The starting design is a 114-residue nanobody modelled against a bacterial 6-carboxy-5,6,7,8-tetrahydropterin synthase. All structures and binding effects described here are computed, and none has been measured.

Target: MRIHLSRRYSFAASHRLHNPRLSAEQNQRLYGKCNNPYGHGHNYVVEVTVSGRVDPATGMVAHLRKLDEFVAREVLETFDHKNLNEEVATFRERVPTTENLCIEIYNRLRDFPGARLERVRLEETSLNTFEYFGERQGSR

Starting nanobody: DVQLQESGGGLVQAGGSLRLSCAASGSLLRFFYKGWWRQAPGKEREFVARINSEGRTLLADSVKGRFTISIDSAENTLALQMNRLKPEDTAVYYCFAGDFDRYWGQGTQVTVSS

The two are predicted to dock like this:
């Protein structure tokens, strides 16, 4: 029997939706106002869902302090108060859309040794939420 | 894309050591994360070790202090040094590389006899 545990975290980051492989006109057409060369920012909320069997010794699915420390190191220290385009290597080649950020966060957290990562949910605004569950079968 | 191939597995007595290697057809340095997972018969895959491009390592609690992960950039190989092996370490070991997309090797069998 697996129990799911969710924790919420927040960070602020700026980005520009710009594909360096496309022309200025193509970028403007594709991203509109989000292509502004000075960028724009969001206060993101990330919800991390892990699962595991209850440890008979502790009665817990996961060690919360270890999870929080792991998320802090892999996500918060990487993204908080950063410009995603300029300060995160992954986004030199990938457009830092919230979809891609959600996937990147998942991949940074998927190796957490204390429990299985089930889902990352990323709230960009109160209206815009993105979820990633990882790839099915064969992907780890 | 990158092809990954593990080597160095085999049969070893408990308390012994093995060194696994993972060779790549393309540069491992272009990937932020490189590491190892393992799967014992009848069990789910479990994380073993990971190293990132900044040199930070992460090890599962069950192997901490016994296993060491490293990259040889000159040889373009990822290595897992496994010391003081226990029967519980018996598994197929898979290397991976990837930041956004993750690539996996075919796996190498490690068997630790008591």
């Amino acid at each position: 029997m697996r129990i799911h545990l969710s924790r919420r975290y927040s960070f602020a980051a700026s980005h520009r939706l710009h594909n360096p492989r496309l022309s200025a006109e193509q970028n403007q057409r594709l991203y509109g106002k989000c292509n502004n060369p000075y960028g724009h920012g969001h206060n993101y909320v990330v919800e991390v869902t892990v699962s595991g069997r209850v440890d008979p010794a502790t009665g817990m699915v996961a060690h919360l302090r270890k999870l929080d420390e792991f998320v802090a190191r892999e996500v918060l220290e990487t993204f908080d108060h950063k410009n995603l385009n300029e300060e995160v290597a992954t986004f030199r080649e990938r457009v830092p859309t919230t979809e891609n950020l959600c996937i990147e966060i998942y991949n940074r957290l998927r190796d957490f040794p204390g429990a299985r990562l089930e889902r990352v949910r990323l709230e960009e605004t109160s209206l815009n939420t993105f979820e990633y569950f990882g790839e099915r079968q064969g992907s780890r | 894309d990158v092809q990954l191939q593990e080597s160095g597995g085999g049969l070893v007595q408990a308390g012994g050591s093995l060194r696994l290697s993972c060779a790549a057809s393309g540069s491992l340095l272009r990937f932020f994360y490189k590491g190892w997972w393992r799967q014992a018969p009848g069990k789910e895959r479990e994380f073993v070790a990971r190293i990132n491009s900044e040199g930070r390592t992460l090890l599962a609690d069950s192997v901490k202090g016994r296993f060491t992960i490293s990259i040889d950039s000159a040889e373009n190989t990822l290595a897992l040094q496994m010391n003081r092996l226990k029967p519980e370490d018996t598994a197929v070991y898979y290397c991976f590389a990837g930041d956004f997309d993750r690539y996996w090797g075919q796996g190498t069998q490690v068997t630790v006899s008591s």

Numbering runs sequentially along each chain rather than following an antibody scheme.

The nanobody sits against helices and loops of the target. In CDR1, F32 and Y33 rest on target R108, and Y33 hydrogen-bonds to target E74. In CDR2, R50 forms salt bridges with target E74 and D111. CDR3 runs past target I103, N107 and R110, and framework residues add further contacts. Each design below edits the current lead, the best design so far, which is initially this one.

## Design 1: CDR3

Is the D99G/F100I variant a weaker or stronger predicted partner for the target?

Prediction: Apparently neither, so the current lead stays. The backbone hydrogen bond from position 99 moves from target N107 to R110. The smaller I100 loses phenylalanine's contacts with target R94 and N100, but keeps its contact with I103 and its backbone bond to N107, whose surface it now also touches. An aromatic ring seems dispensable here.

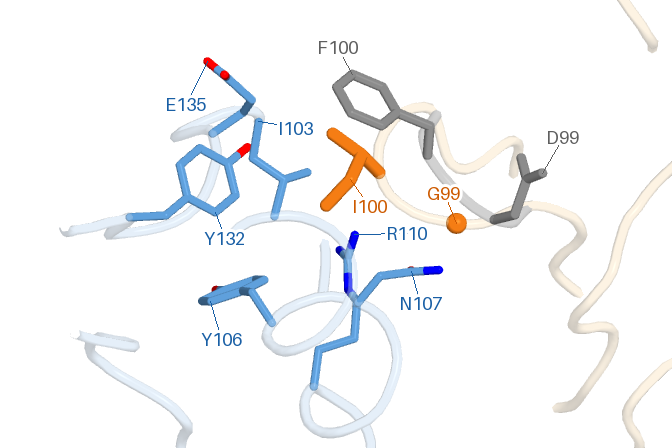
F100I and D99G near target I103, N107 and R110, with old side chains in gray overlaid on the new pose, new ones in orange and target residues in blue. The close-ups each come from a single predicted structure, whose polar contacts are dashed; the text goes by what most predictions agree on, which may be fewer bonds.

## Design 2: CDR2 and CDR3

Is the predicted effect of L58N/L59Q/R102H on affinity enhancing, neutral or detrimental?

Prediction: Strongly detrimental. The variant has no reliable pose, so explanations must come from the old contacts. L58 lies against target F70 and D111, while L59 only grazes P113. R102 rests on target R110 and forms a salt bridge with D111, which a shorter, mostly uncharged histidine is unlikely to preserve.

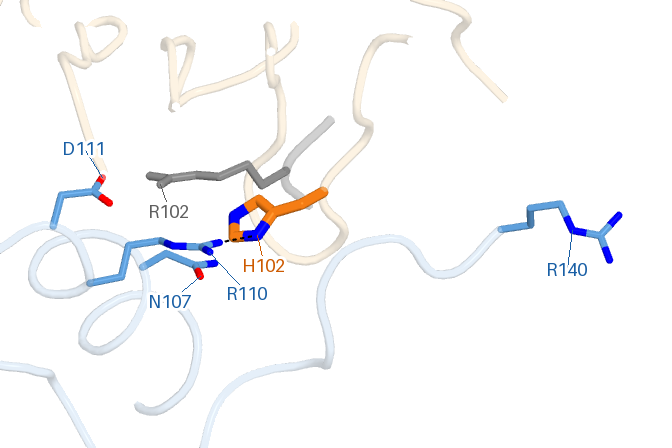
R102H beside target R110 and D111.

## Design 3: Two arginines

Does R50Y/R102Y compromise modelled binding relative to the current lead?

Prediction: Yes, severely, and the binder cannot be placed with confidence. Both arginines pair with target D111, and R50 also reaches target E74 and the backbone of R108. Tyrosine can donate a hydrogen bond but has no positive charge, so these acids probably lose their partners.

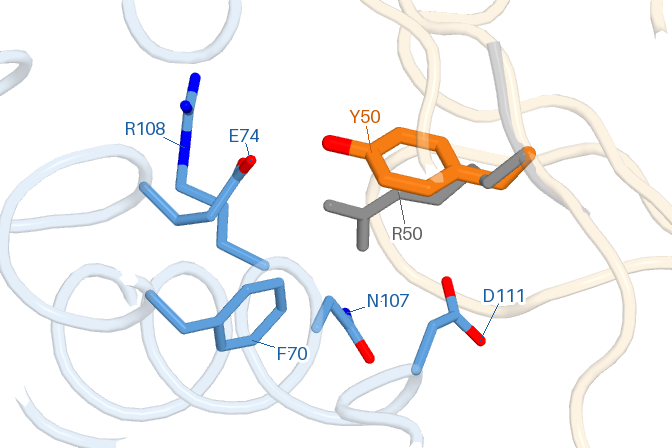
R50Y overlaid on the earlier pose, near target E74, R108 and D111.

## Design 4: Positions 59, 99 and 102

Does L59T/D99S/R102H make a weaker or stronger predicted partner?

Prediction: Much weaker, it appears, with no dependable pose. L59 has little contact to lose, and D99 bonds to target N107 through its backbone, which serine also has. That leaves the salt bridge from R102 to target D111 as the likeliest costly loss.

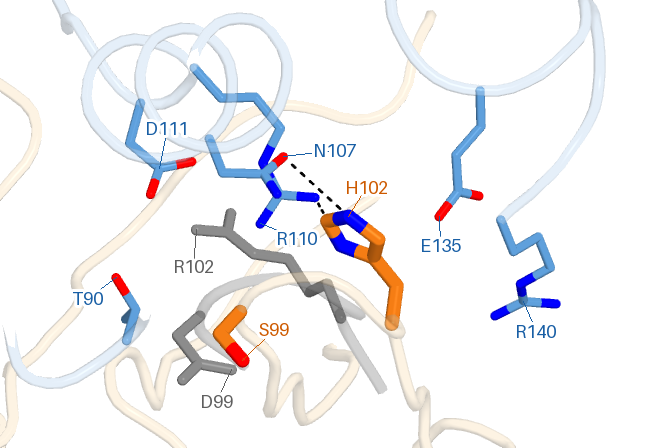
R102H and D99S near target N107, R110 and D111.

## Design 5: Positions 50 and 99

How should R50W/D99Y be classed for predicted affinity: enhancing, neutral or detrimental?

Prediction: Highly detrimental, and the placement is uncertain. Tryptophan puts a bulky, neutral ring where R50 bridges target E74 and D111. Tyrosine at 99 may also crowd the backbone's approach to target N107, but the two effects cannot be separated.

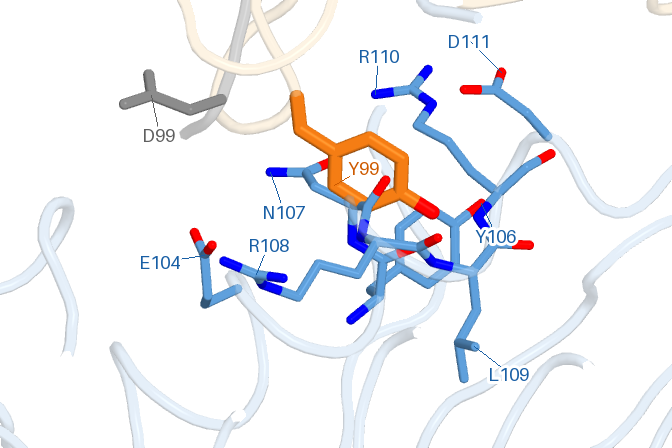
D99Y overlaid on the earlier pose, near target E104, N107 and R108.

## Design 6: CDR1 and CDR3

Does Y33M/F96I/D99E compromise expected binding?

Prediction: Yes, it does, and no convincing pose emerges. Methionine lacks both the hydroxyl that Y33 offers target E74 and the flat ring it lays on R108. F96 only brushes target D111, though it might support the binder's own loop. D99E lengthens the side chain while keeping its charge.

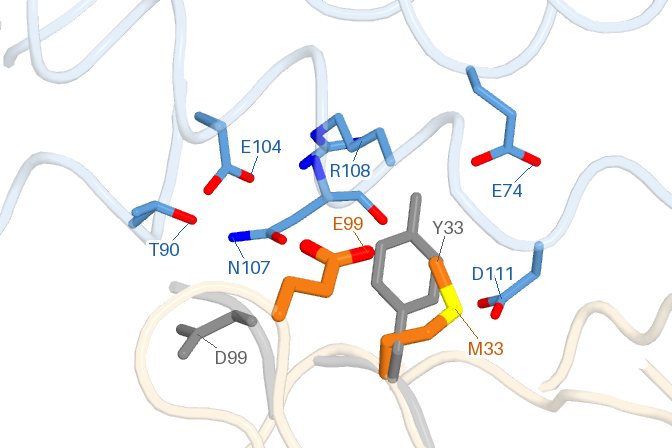
D99E and Y33M overlaid on the earlier pose, near target E74, N107 and R108.

## Design 7: Two aromatic residues

Is the Y33H/F96A variant a weaker or stronger partner in the model?

Prediction: Far weaker, it appears, with its position unresolved. Histidine keeps a ring at 33 but may be too short to reach target E74. Alanine at 96 could leave a gap beneath CDR3. Either edit might be responsible.

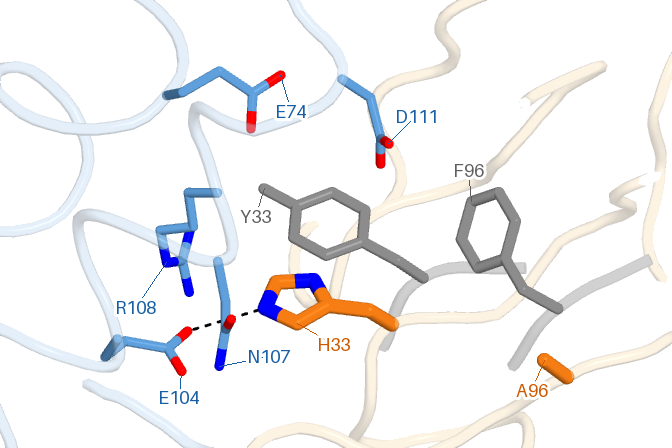
Y33H and F96A near target E74, R108 and D111.

## Design 8: Positions 53, 56 and 98

Is S53N/R56K/G98T enhancing, neutral or detrimental for predicted affinity?

Prediction: Strongly enhancing, and all three edits carry forward into the current lead. Glycine at 98 has no steady target contact, whereas threonine rests on the target's helical N107. K56 remains near the like charge of target R73 but now lies against it, and Y33 gains a hydrogen bond to target R108. Neither serine nor asparagine at 53 holds a lasting contact. The added packing at 98 is a plausible contributor, but no edit is tested alone.

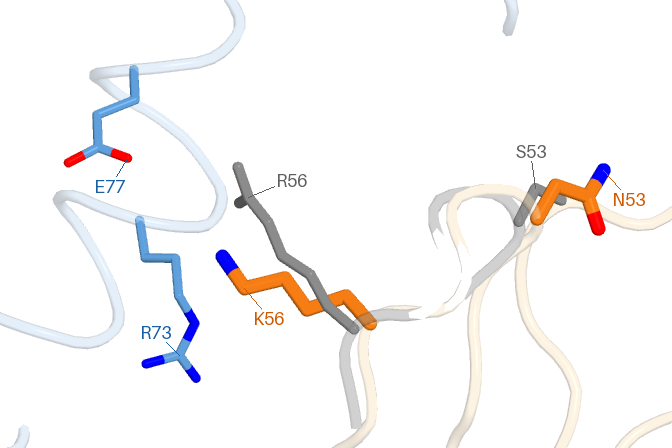
R56K and S53N, shown with target R73 and E77.

## Design 9: Positions 96 and 100

Does F96V/F100W compromise modelled binding relative to the current lead?

Prediction: Yes, heavily, leaving no trustworthy pose. F100 fits against target R94, N100, I103 and E104, where tryptophan may be too large to preserve the backbone bond to N107. Valine also removes the ring at 96, whose faint contact with target D111 explains little.

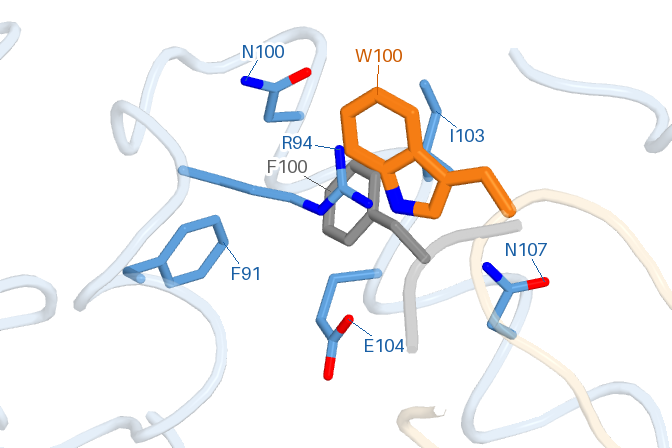
F100W among target R94, N100, I103, E104 and N107.

## Design 10: Positions 50, 56 and 96

Is R50K/K56D/F96T a weaker or stronger predicted partner?

Prediction: Considerably weaker, it appears, and the pose is unreliable. Lysine keeps the charge at 50 but has fewer hydrogen-bond donors than arginine. Aspartate at 56 might suit target R73, yet could be repelled by neighbouring E74. F96 is again replaced, so the cause remains open.

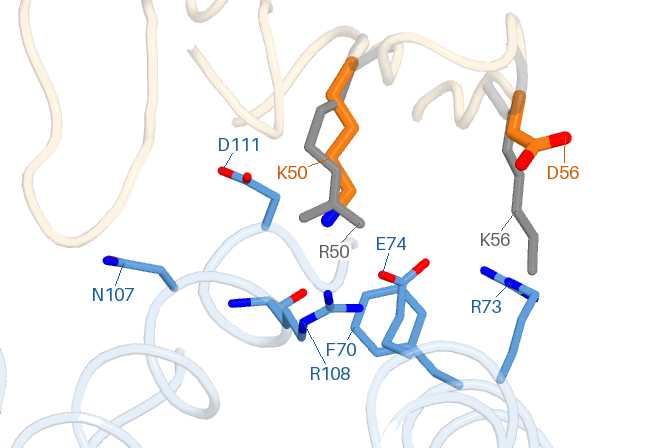
R50K and K56D overlaid on the earlier pose, near target R73, E74 and D111.

## Design 11: Positions 50, 56 and 100

Is the expected effect of R50K/K56W/F100H enhancing, neutral or detrimental?

Prediction: Detrimental. K50 keeps the salt bridges to target E74 and D111 but loses the hydrogen bond to the R108 backbone. W56 rests on target R73 without the charge repulsion, and H100 adds a contact with target T90 and a hydrogen bond to E104. Meanwhile, Y33 shifts from target R108 to E74, F32 settles on R108, and L58 leaves D111. The lost hydrogen bonds to target R108 may outweigh the new contacts.

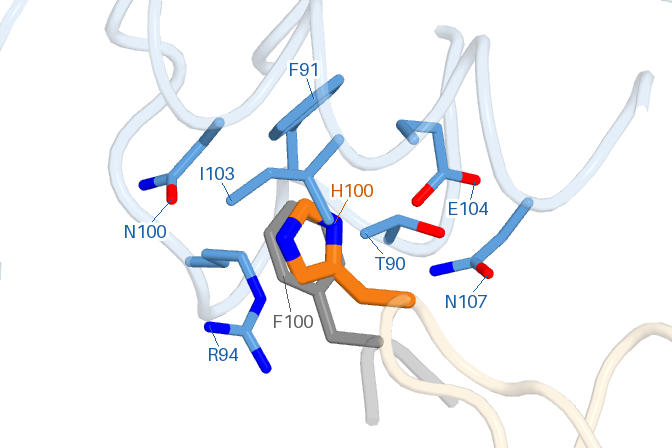
F100H among target T90, R94, I103 and E104.

## Design 12: Positions 58 and 102

Does L58I/R102T compromise predicted binding?

Prediction: Yes, greatly, and the model finds no firm placement. Isoleucine keeps position 58 hydrophobic, though its branching could alter the fit against target F70. Threonine at 102 is the more drastic change, lacking both the length to lie along target R110 and the charge to pair with D111.

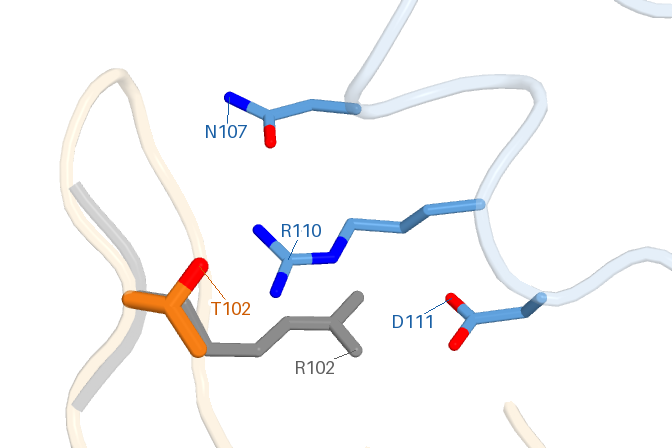
R102T overlaid on the earlier pose, near target N107, R110 and D111.

## Design 13: Positions 100 and 101

Is the F100I/D101G variant a weaker or stronger partner in the model?

Prediction: Stronger, it appears, and both edits join the current lead. I100 gives up target N100 and E104 but keeps R94, I103 and the backbone bond to N107. D101 has already lost its original salt bridge to target R94, and its replacement, glycine, just skims E135. F32 gains contact with target A89 and Y33 with E104, while R50 and L58 stop packing against D111. Because F100I is also part of the neutral design 1, the gain may depend on glycine's flexibility or on the edits inherited from design 8.

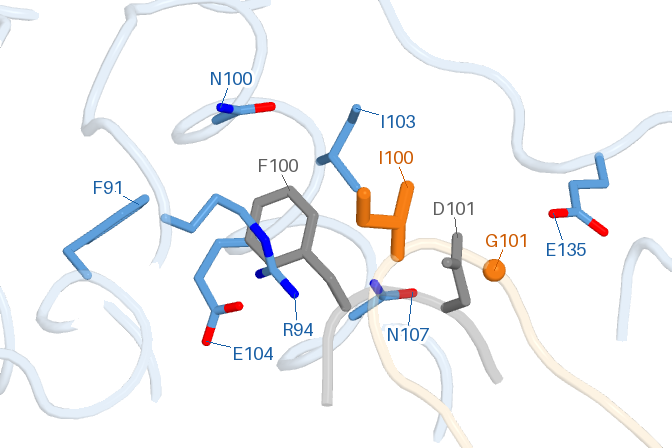
F100I and D101G near target R94, I103, N107 and E135.

## Design 14: Positions 31 and 99

Is F31Y/D99G enhancing, neutral or detrimental for modelled affinity?

Prediction: Neutral, so neither edit is kept. Position 31 makes no steady target contact with either ring. G99 retains the backbone hydrogen bond to target N107, suggesting that the aspartate side chain contributes little.

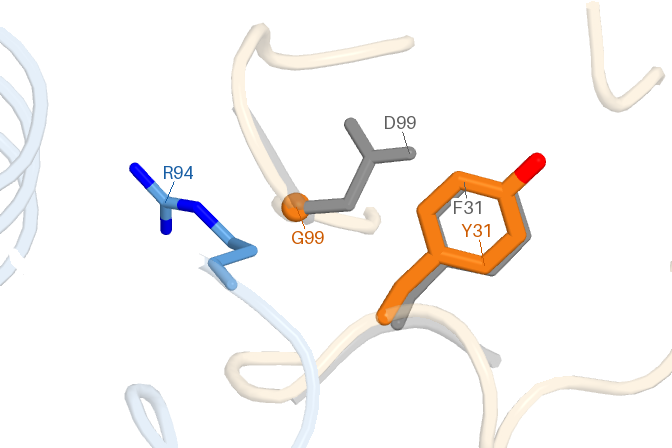
D99G and F31Y, shown with target R94.

## Design 15: Positions 33, 101 and 102

Does Y33L/G101L/R102S compromise expected binding relative to the current lead?

Prediction: Yes, sharply, and no pose is well supported. Y33 now hydrogen-bonds to target E104 and R108, which leucine's side chain cannot do. Serine at 102 cannot form the salt bridge to target D111, and leucine at 101 may restrict the loop.

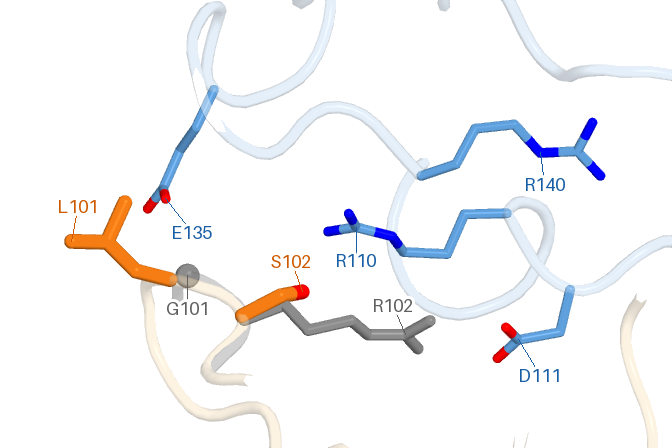
R102S and G101L overlaid on the earlier pose, near target R110, D111 and E135.

## Design 16: Positions 31 and 56

Is F31Y/K56R a weaker or stronger predicted partner?

Prediction: Apparently neither, and the current lead stands. Y31 again finds no lasting contact. K56 now forms a salt bridge with target E74, and arginine keeps it, resting on R73 while approaching the like charges of R73 and R108. Either basic residue seems acceptable, which hints that R56K is not the main source of the gain in design 8.

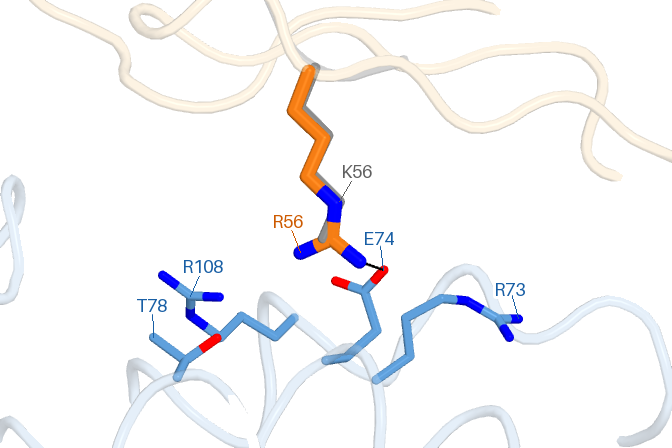
K56R near target R73, E74 and R108.

## What this target wants

The best design overall is design 13, which carries S53N/R56K/G98T/F100I/D101G. It is predicted to bind far better than the start, with moderate confidence in the interface.

Final nanobody: DVQLQESGGGLVQAGGSLRLSCAASGSLLRFFYKGWWRQAPGKEREFVARINNEGKTLLADSVKGRFTISIDSAENTLALQMNRLKPEDTAVYYCFATDIGRYWGQGTQVTVSS

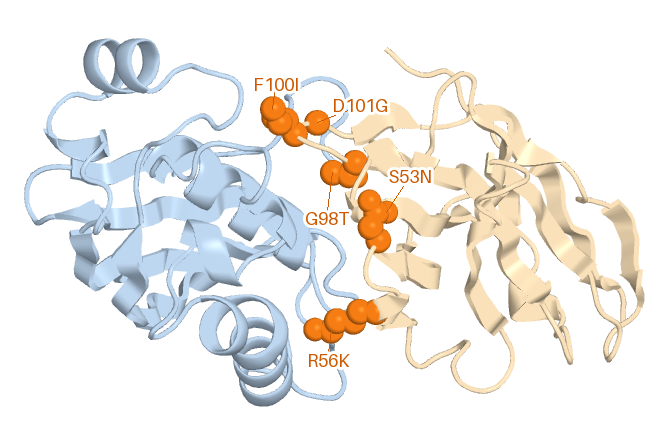
The final complex, with the target in pale blue, the binder in pale orange and side chains that differ from the start as orange spheres.

The predictions favor positive charges facing target E74 and D111. Binder R50 bridges both and hydrogen-bonds to the backbone of target N107 and R108. Binder R102 pairs with D111 despite the nearby target R110, and lysine or arginine at 56 reaches E74.

Along the target helix that includes I103 to R108, the models favor tyrosine at binder position 33 for packing and hydrogen bonds, threonine at 98 against N107, and a moderately sized hydrophobic residue such as isoleucine at 100. Positions 99 and 100 supply backbone bonds to N107, and glycine is accepted at 99 and 101. Around this core, binder L58 covers target F70, framework W37 and F47 meet D111, and framework E44 and D61 pair with target R2 and K66.

The predictions argue against replacing binder R50, R102 or Y33, or putting large rings such as tyrosine at 99 or tryptophan at 100. Every design that alters L58 or F96 also fares worse, although F96 scarcely meets the target. Since all edits are made in combination, these preferences are inferred from recurring patterns.